The target was an XRE-family HTH domain from a DNA-binding transcriptional regulator of Caloramator quimbayensis: MSQEELCSKSGIRRGTLDTFEFNEAYPSPITLIRIAKALNEPIEYFFDNYYKFVFIQSEILKKWRNKNKLSIRSAAKVLDINEKTLWQWENNICYMNRVTYEKVKHIILNE

The starting design was a 74-residue minibinder: MSEPQRERRERLRAELRRTFRDFMKLAKEYKEWKAEHAGEESEEVRREEQRFRSRLRALWKRVNKLFDELDASQ

Predicted complex (target, then binder):
Amino acid sequence: MSQEELCSKSGIRRGTLDTFEFNEAYPSPITLIRIAKALNEPIEYFFDNYYKFVFIQSEILKKWRNKNKLSIRSAAKVLDINEKTLWQWENNICYMNRVTYEKVKHIILNE
Amino acid sequence: MSEPQRERRERLRAELRRTFRDFMKLAKEYKEWKAEHAGEESEEVRREEQRFRSRLRALWKRVNKLFDELDASQ
């Protein structure tokens, strides 16, 4: 099972690249990686703030949680997300989706 | 790899780059348009949203096709 398949919001179409993301109309992080590689372009060329965040999400989340002296369970409650999901993000099991990033970014980035 | 095969791969990559860039630009336009029309429910707004989504899906379908062709040409 690919990392993309574990965290994809859309699995309706089964092609080489994942399906069109309905809410945001942007490719998933995995899809962006594949496209940038195929184009032989630095992936950073395509980054917006969401991509900048999720490709280093493990480091950001751990730093935020440790700064606030929170357990995984407590941090998940603060962010209003499932504990297992937060653990998965911190361990790079999957990428946080864009809707969730918009929900939590101000809490994590102190805005 | 033959010279014609190399030339075909180069054309595919260039077309993929252009198509993906067009897709990302349209996606940004749609997001901005959607924000400007948040909460509006007129028939004209619904039609325009469907036009955006149709164009986005068409471009995405082409991105996938070009990606698959490029991948198969390795």

The site combined target helix residues, including F20, L32, I35, A38, L39 and F46, with loop residues such as L17, A25, Y26, P27 and E41. The binder met it with two helices, the first presenting R13, L16, R17, F20 and M24, and the second W60, F67 and L70. All structures were computed, and effects on binding were inferred from these models rather than measured. Each trial modified the parent sequence, the best design up to that point. Below, residues belong to the binder unless assigned to the target.

The first trial, R17N with K28M, gave a predicted loss. In the first helix, R17 had formed a salt bridge with target E41 and a hydrogen bond to the backbone of target L39. The short, neutral asparagine kept only the packing against that leucine. Position 28 merely grazed target Y26 in both designs, making the lost charge pair the likelier cause.

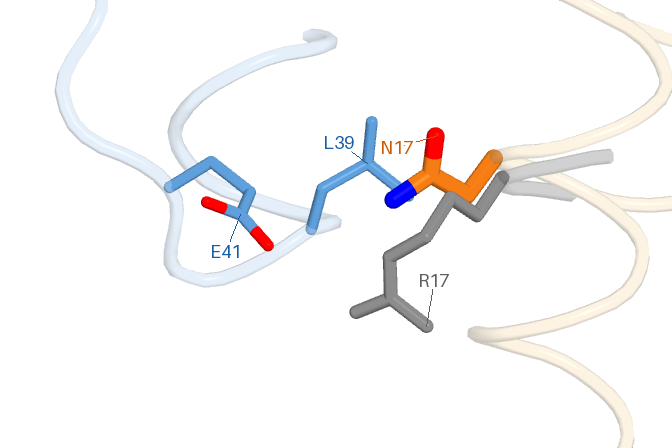
R17N near target L39 and E41, with the old side chain in gray, the new one in orange and target residues in blue. Each close-up shows one of several predicted models, with close polar atoms joined by dashes; only those that persist from model to model count as bonds in the text.

R17K and E40D together were favored by the calculation and entered the parent sequence. Lysine also gave up the backbone hydrogen bond, but its length and charge preserved the salt bridge to target E41 and the packing on target L39. Loop position 40 had no persistent target contact. The hydrogen bond thus appeared dispensable, although the contacts did not explain the gain.

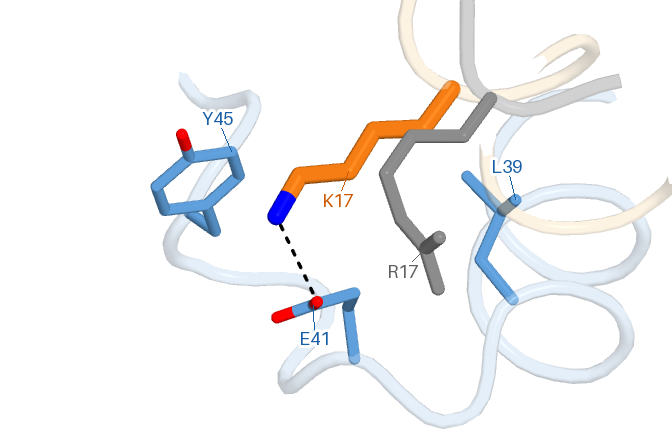
R17K with target L39, E41 and Y45.

Combining R57Q with V63L in the second helix was predicted to be damaging. Q57 found a new contact with target F22, while L63 only brushed target L17 and lost valine's faint touch on target I35. Elsewhere, Y30 left target A25 and W60 left target I35, so the new packing may have been outweighed by loosening around it.

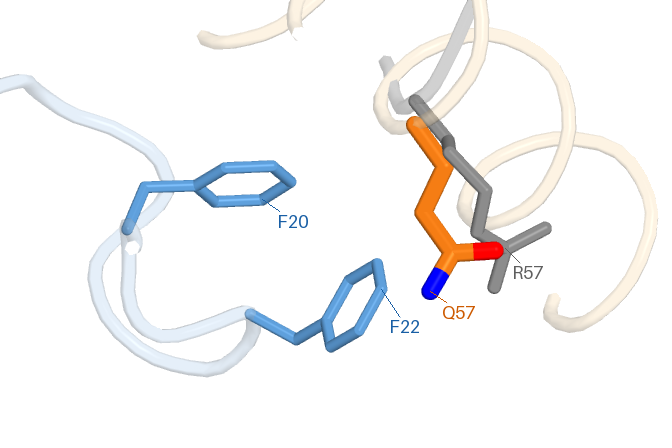
R57Q beside target F20 and F22.

F23I with F67Y produced a large predicted loss, and the complex could not be modelled with confidence. F23 had lain lightly against target A25 and P27, and F67 had packed on target L17, R34 and A38. One mutation replaced a flat ring with a branched side chain and the other added a hydroxyl, but this trial could not separate their effects.

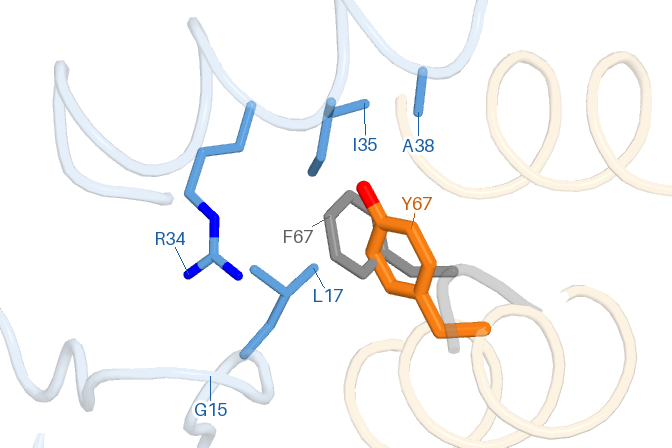
F67Y, with the variant overlaid on the earlier pose, near target L17, R34, I35 and A38.

The calculation strongly disfavored L16V with L56V, which also lacked a reliable binding orientation. L16 had rested on target L39, and L56 on target F20. Valine is shorter than leucine and less suited to a helix, so either mutation could have weakened the hydrophobic packing or its support.

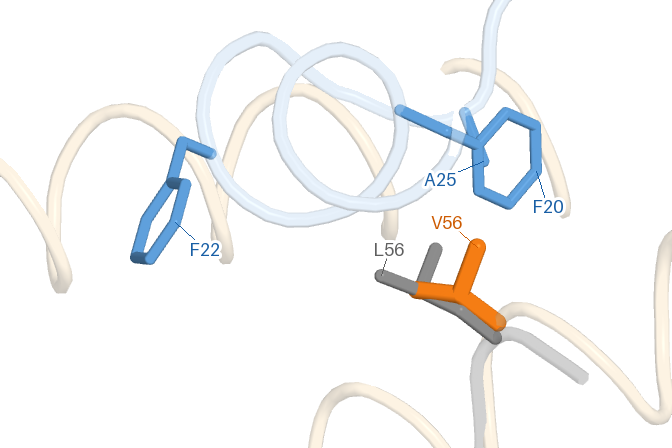
L56V near target F20, F22 and A25.

Pairing R21L with F67Y brought a predicted gain, and both were carried forward. R21 had packed against target Y45 and hydrogen-bonded to it, whereas leucine settled on target F46, a suitable nonpolar partner. Y67 still packed on target R34 and A38, though no longer on target L17, and Y30 lost target A25. Since tyrosine was acceptable here, F23I became the likelier cause of the earlier loss with F67Y.

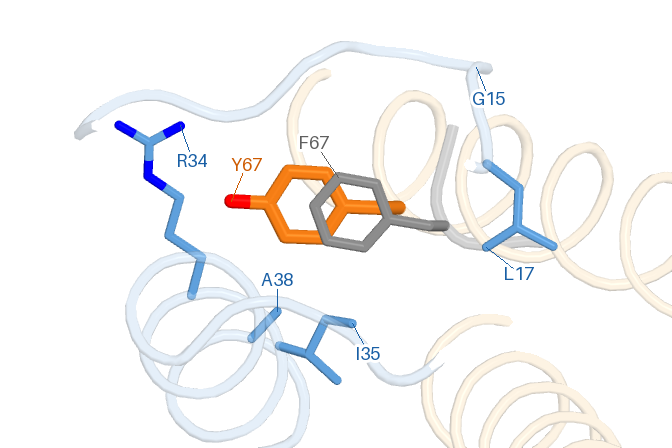
F67Y among target G15, L17, R34, I35 and A38.

K34R with N64P was predicted to be severely damaging. Position 34 stayed clear of the target, while P64 packed on target L17 where asparagine had only skimmed target R14 and G15. Proline cannot donate a backbone hydrogen bond, and strain in the second helix plausibly cost more than the contact returned.

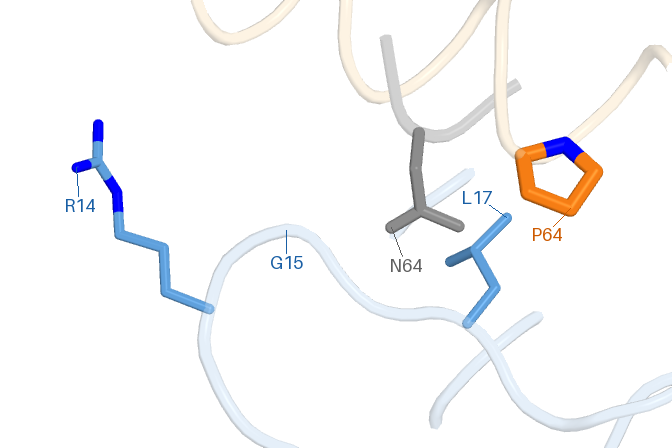
N64P beside target R14, G15 and L17.

A large predicted loss followed L21P with L56I. Isoleucine packed on target A25, which L56 barely reached in the current parent sequence. Proline, however, abandoned target F46, and K17 lost its packing on target Y45. These neighboring losses were consistent with a disturbed first helix.

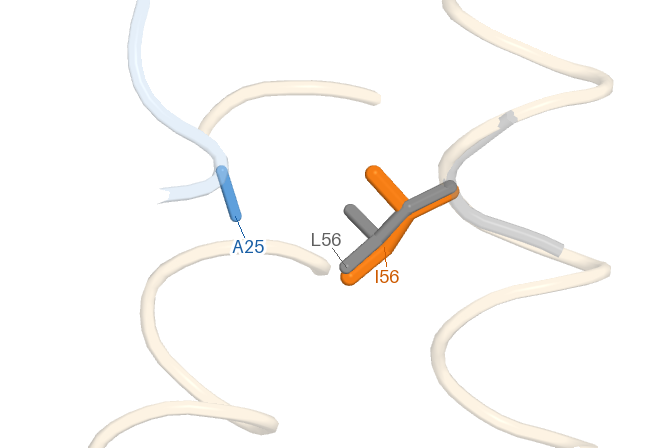
L56I near target A25, with the old binder overlaid on the new pose.

A27K and D68S were together strongly disfavored by the calculation. A27 had packed on target Y26. Lysine kept that contact, added packing on target A25 and hydrogen-bonded to the backbone of target N23 and A25. F23 also gained target P27, and S68 grazed target G15, where aspartate had made no lasting contact. The richer contacts left the outcome unexplained.

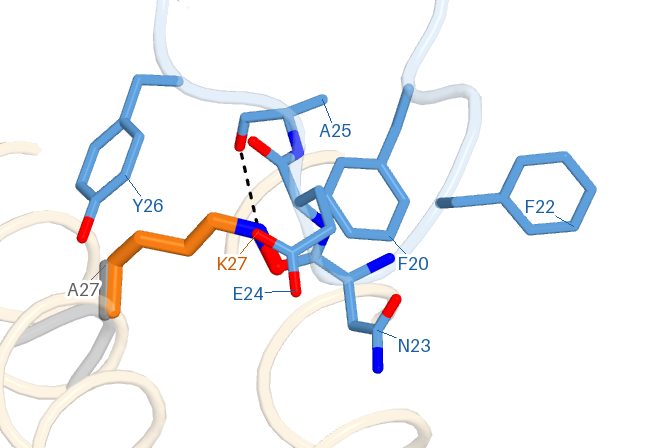
A27K near target N23, A25 and Y26, with the old binder overlaid on the new pose.

The trial of K61A with Y67V ended in a large predicted loss. Neither residue at position 61 engaged the target. The Y67 ring had covered target R34 and A38, but valine scarcely reached target I35 and A38, and nearby L70 lost target A38 as well. This end of the interface probably needed a large side chain at position 67.

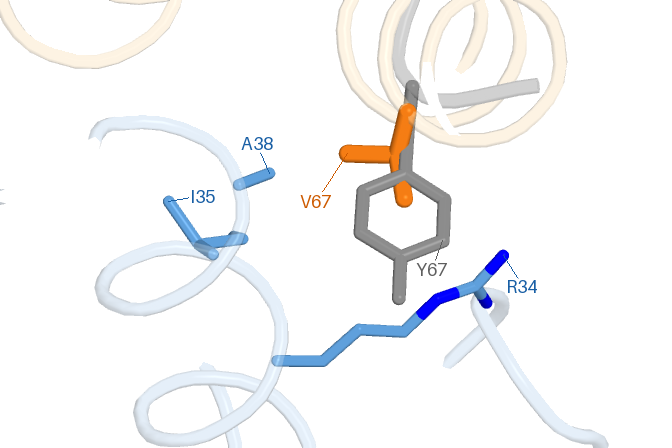
Y67V facing target R34, I35 and A38.

L56K with D68T was predicted to be highly damaging and yielded no dependable model of the complex. L56 had lightly touched target A25, while D68 had no stable target partner. A charge beside the nonpolar interface may have been costly, but so might a branched threonine within the helix.

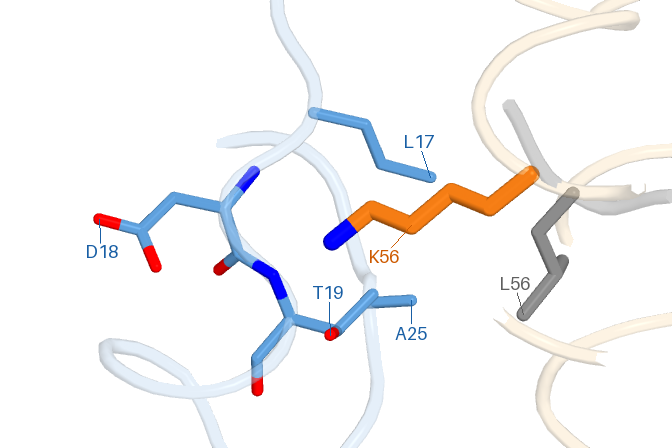
L56K, with the variant overlaid on the earlier pose, near target L17, D18, T19 and A25.

The calculation also strongly disfavored L16I with L21V, again leaving the binder's placement uncertain. The leucines had packed on target L39 and F46, respectively. Both replacements were hydrophobic but branched next to the backbone, which could have altered their fit and destabilized the first helix.

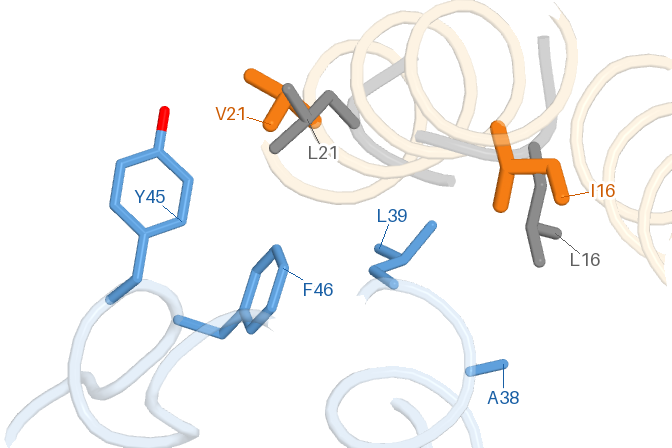
L16I and L21V with target A38, L39, Y45 and F46.

K17R with A27Y gave a predicted loss. Arginine retained target L39 and the salt bridge to target E41, while exchanging packing on target Y45 for packing on that glutamate. The bulky Y27 only brushed target A25, Y26 and R98, where alanine had fitted against target Y26. F23 gained target P27, and R53 and L56 gained target F22, without net benefit. Either mutation could have been responsible.

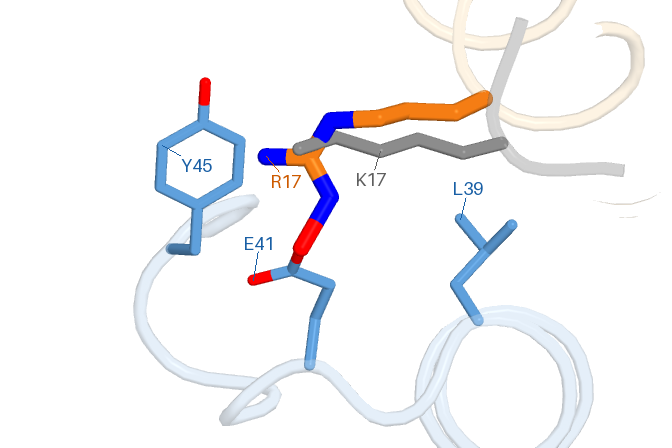
K17R beside target L39, E41 and Y45.

Introducing R13Y and D68Y led to a large predicted loss. Y13 packed on target A38 and L39 but lacked arginine's hydrogen bond to the target A38 backbone. Y68 barely met target G15, and W60 gained target P27. The missing hydrogen bond was one explanation, although every variant that replaced D68 had fared much worse.

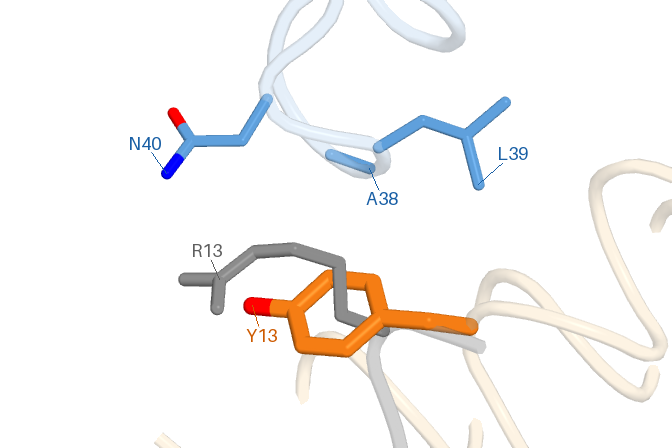
R13Y near target A38, L39 and N40.

L21T with L56I was predicted to be tolerated, with essentially no change, and the parent sequence was retained. Threonine kept only a light touch on target F46, while I56 packed on target F20 and A25, and K17 added packing on target E41. These shifts may have balanced. Because L56I was shared with the L21P variant, the comparison implicated proline in that loss. Tolerance of a branched threonine also cast suspicion on L16I in the L21V trial.

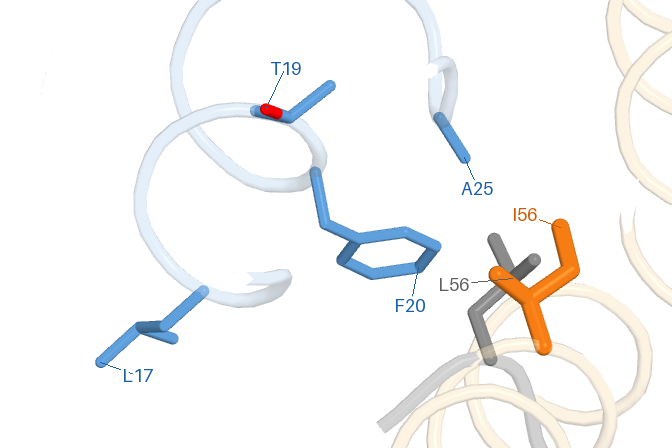
L56I with target L17, T19, F20 and A25.

F20Y with L56M was disfavored by the calculation. Y20 kept phenylalanine's contacts with target P27, L32, I35 and F46. M56 reached target F20, and R53 and R57 gained target F22. No lost contact accounted for the result, but a hydroxyl in so nonpolar a pocket may have carried a desolvation cost.

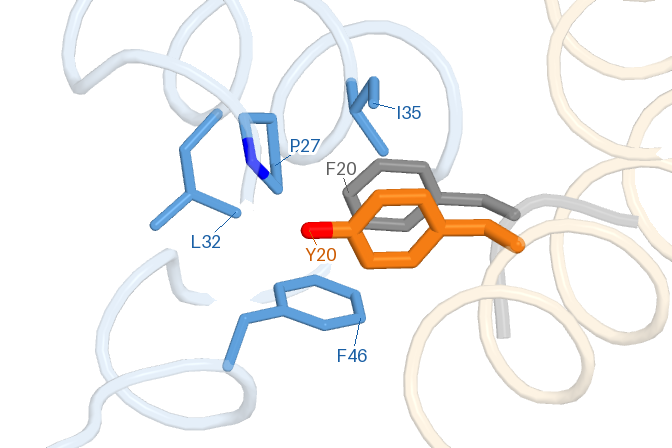
F20Y among target P27, L32, I35 and F46.

For F20H with K34R, the predicted loss was large and no trustworthy arrangement emerged. The smaller, polar histidine was probably a poor substitute for phenylalanine against target P27, L32, I35 and F46. K34 had not engaged the target, but K34R accompanied a large loss on both occasions and could not be exonerated.

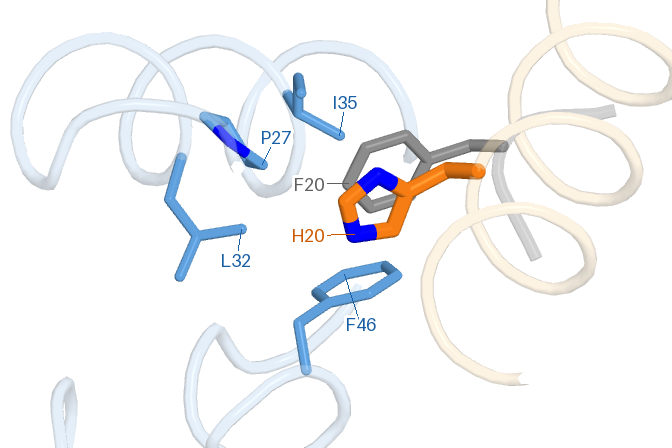
F20H with target P27, L32, I35 and F46.

F23H with N64S was predicted to be advantageous, and both mutations were adopted. F23 had only skirted target A25 and P27, whereas histidine packed on target F20 and hydrogen-bonded to the target A25 backbone. S64 grazed target L17 instead of target R14 and G15, and K17 lost target Y45. A polar ring plausibly suited this loop backbone, though its contribution was not isolated.

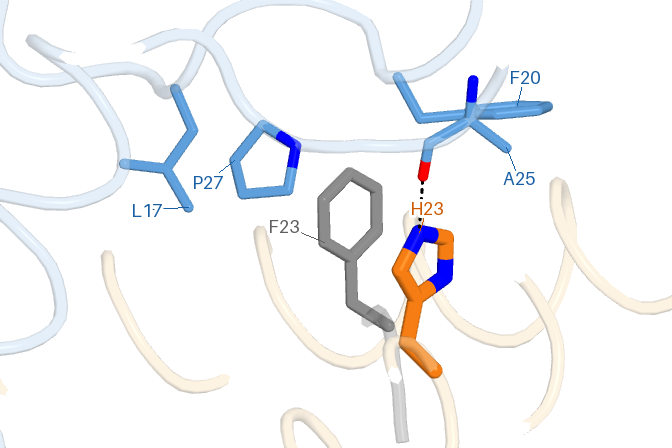
F23H near target L17, F20, A25 and P27.

This variant was the best overall. It carried R17K, R21L, F23H, E40D, N64S and F67Y, and showed a large predicted gain over the starting design, with a confidently modelled interface: MSEPQRERRERLRAELKRTFLDHMKLAKEYKEWKAEHAGDESEEVRREEQRFRSRLRALWKRVSKLYDELDASQ

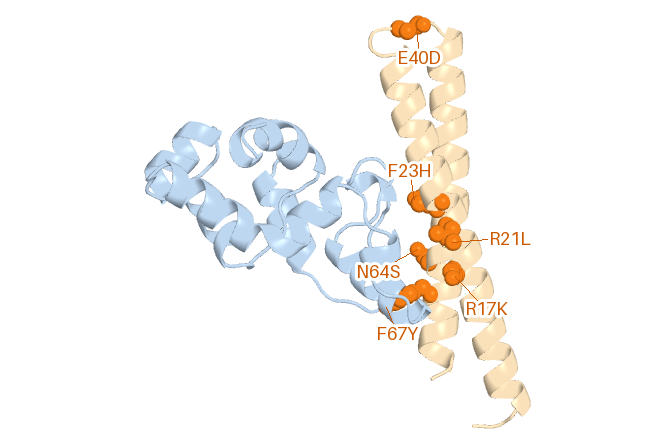
The final complex, with the target in pale blue, the binder in pale orange and side chains that differ from the start as orange spheres.

Taken together, the predictions favored a hydrophobic center, with F20 against target P27, L32, I35 and F46, and the unvaried W60 against target L17, F20, T31 and I35 and hydrogen-bonded to the target D18 backbone. Around it, they favored leucines at 16 and 21 for target L39 and F46, a sizeable nonpolar residue at 56, and an aromatic ring at 67 over target R34 and A38. M24 and a small A27 lay along the loop bearing target Y26.

The preferred polar partners were R13 for the target A38 backbone, a long cation at 17 for target E41, and H23 for the target A25 backbone. The calculations argued against helical prolines, polar rings at 20, branching next to the backbone at 16, long or bulky residues at 27, a small residue at 67 and replacement of D68. Because mutations were tested in pairs, most of these preferences remained inferences, and additional contacts alone did not reliably bring a predicted gain.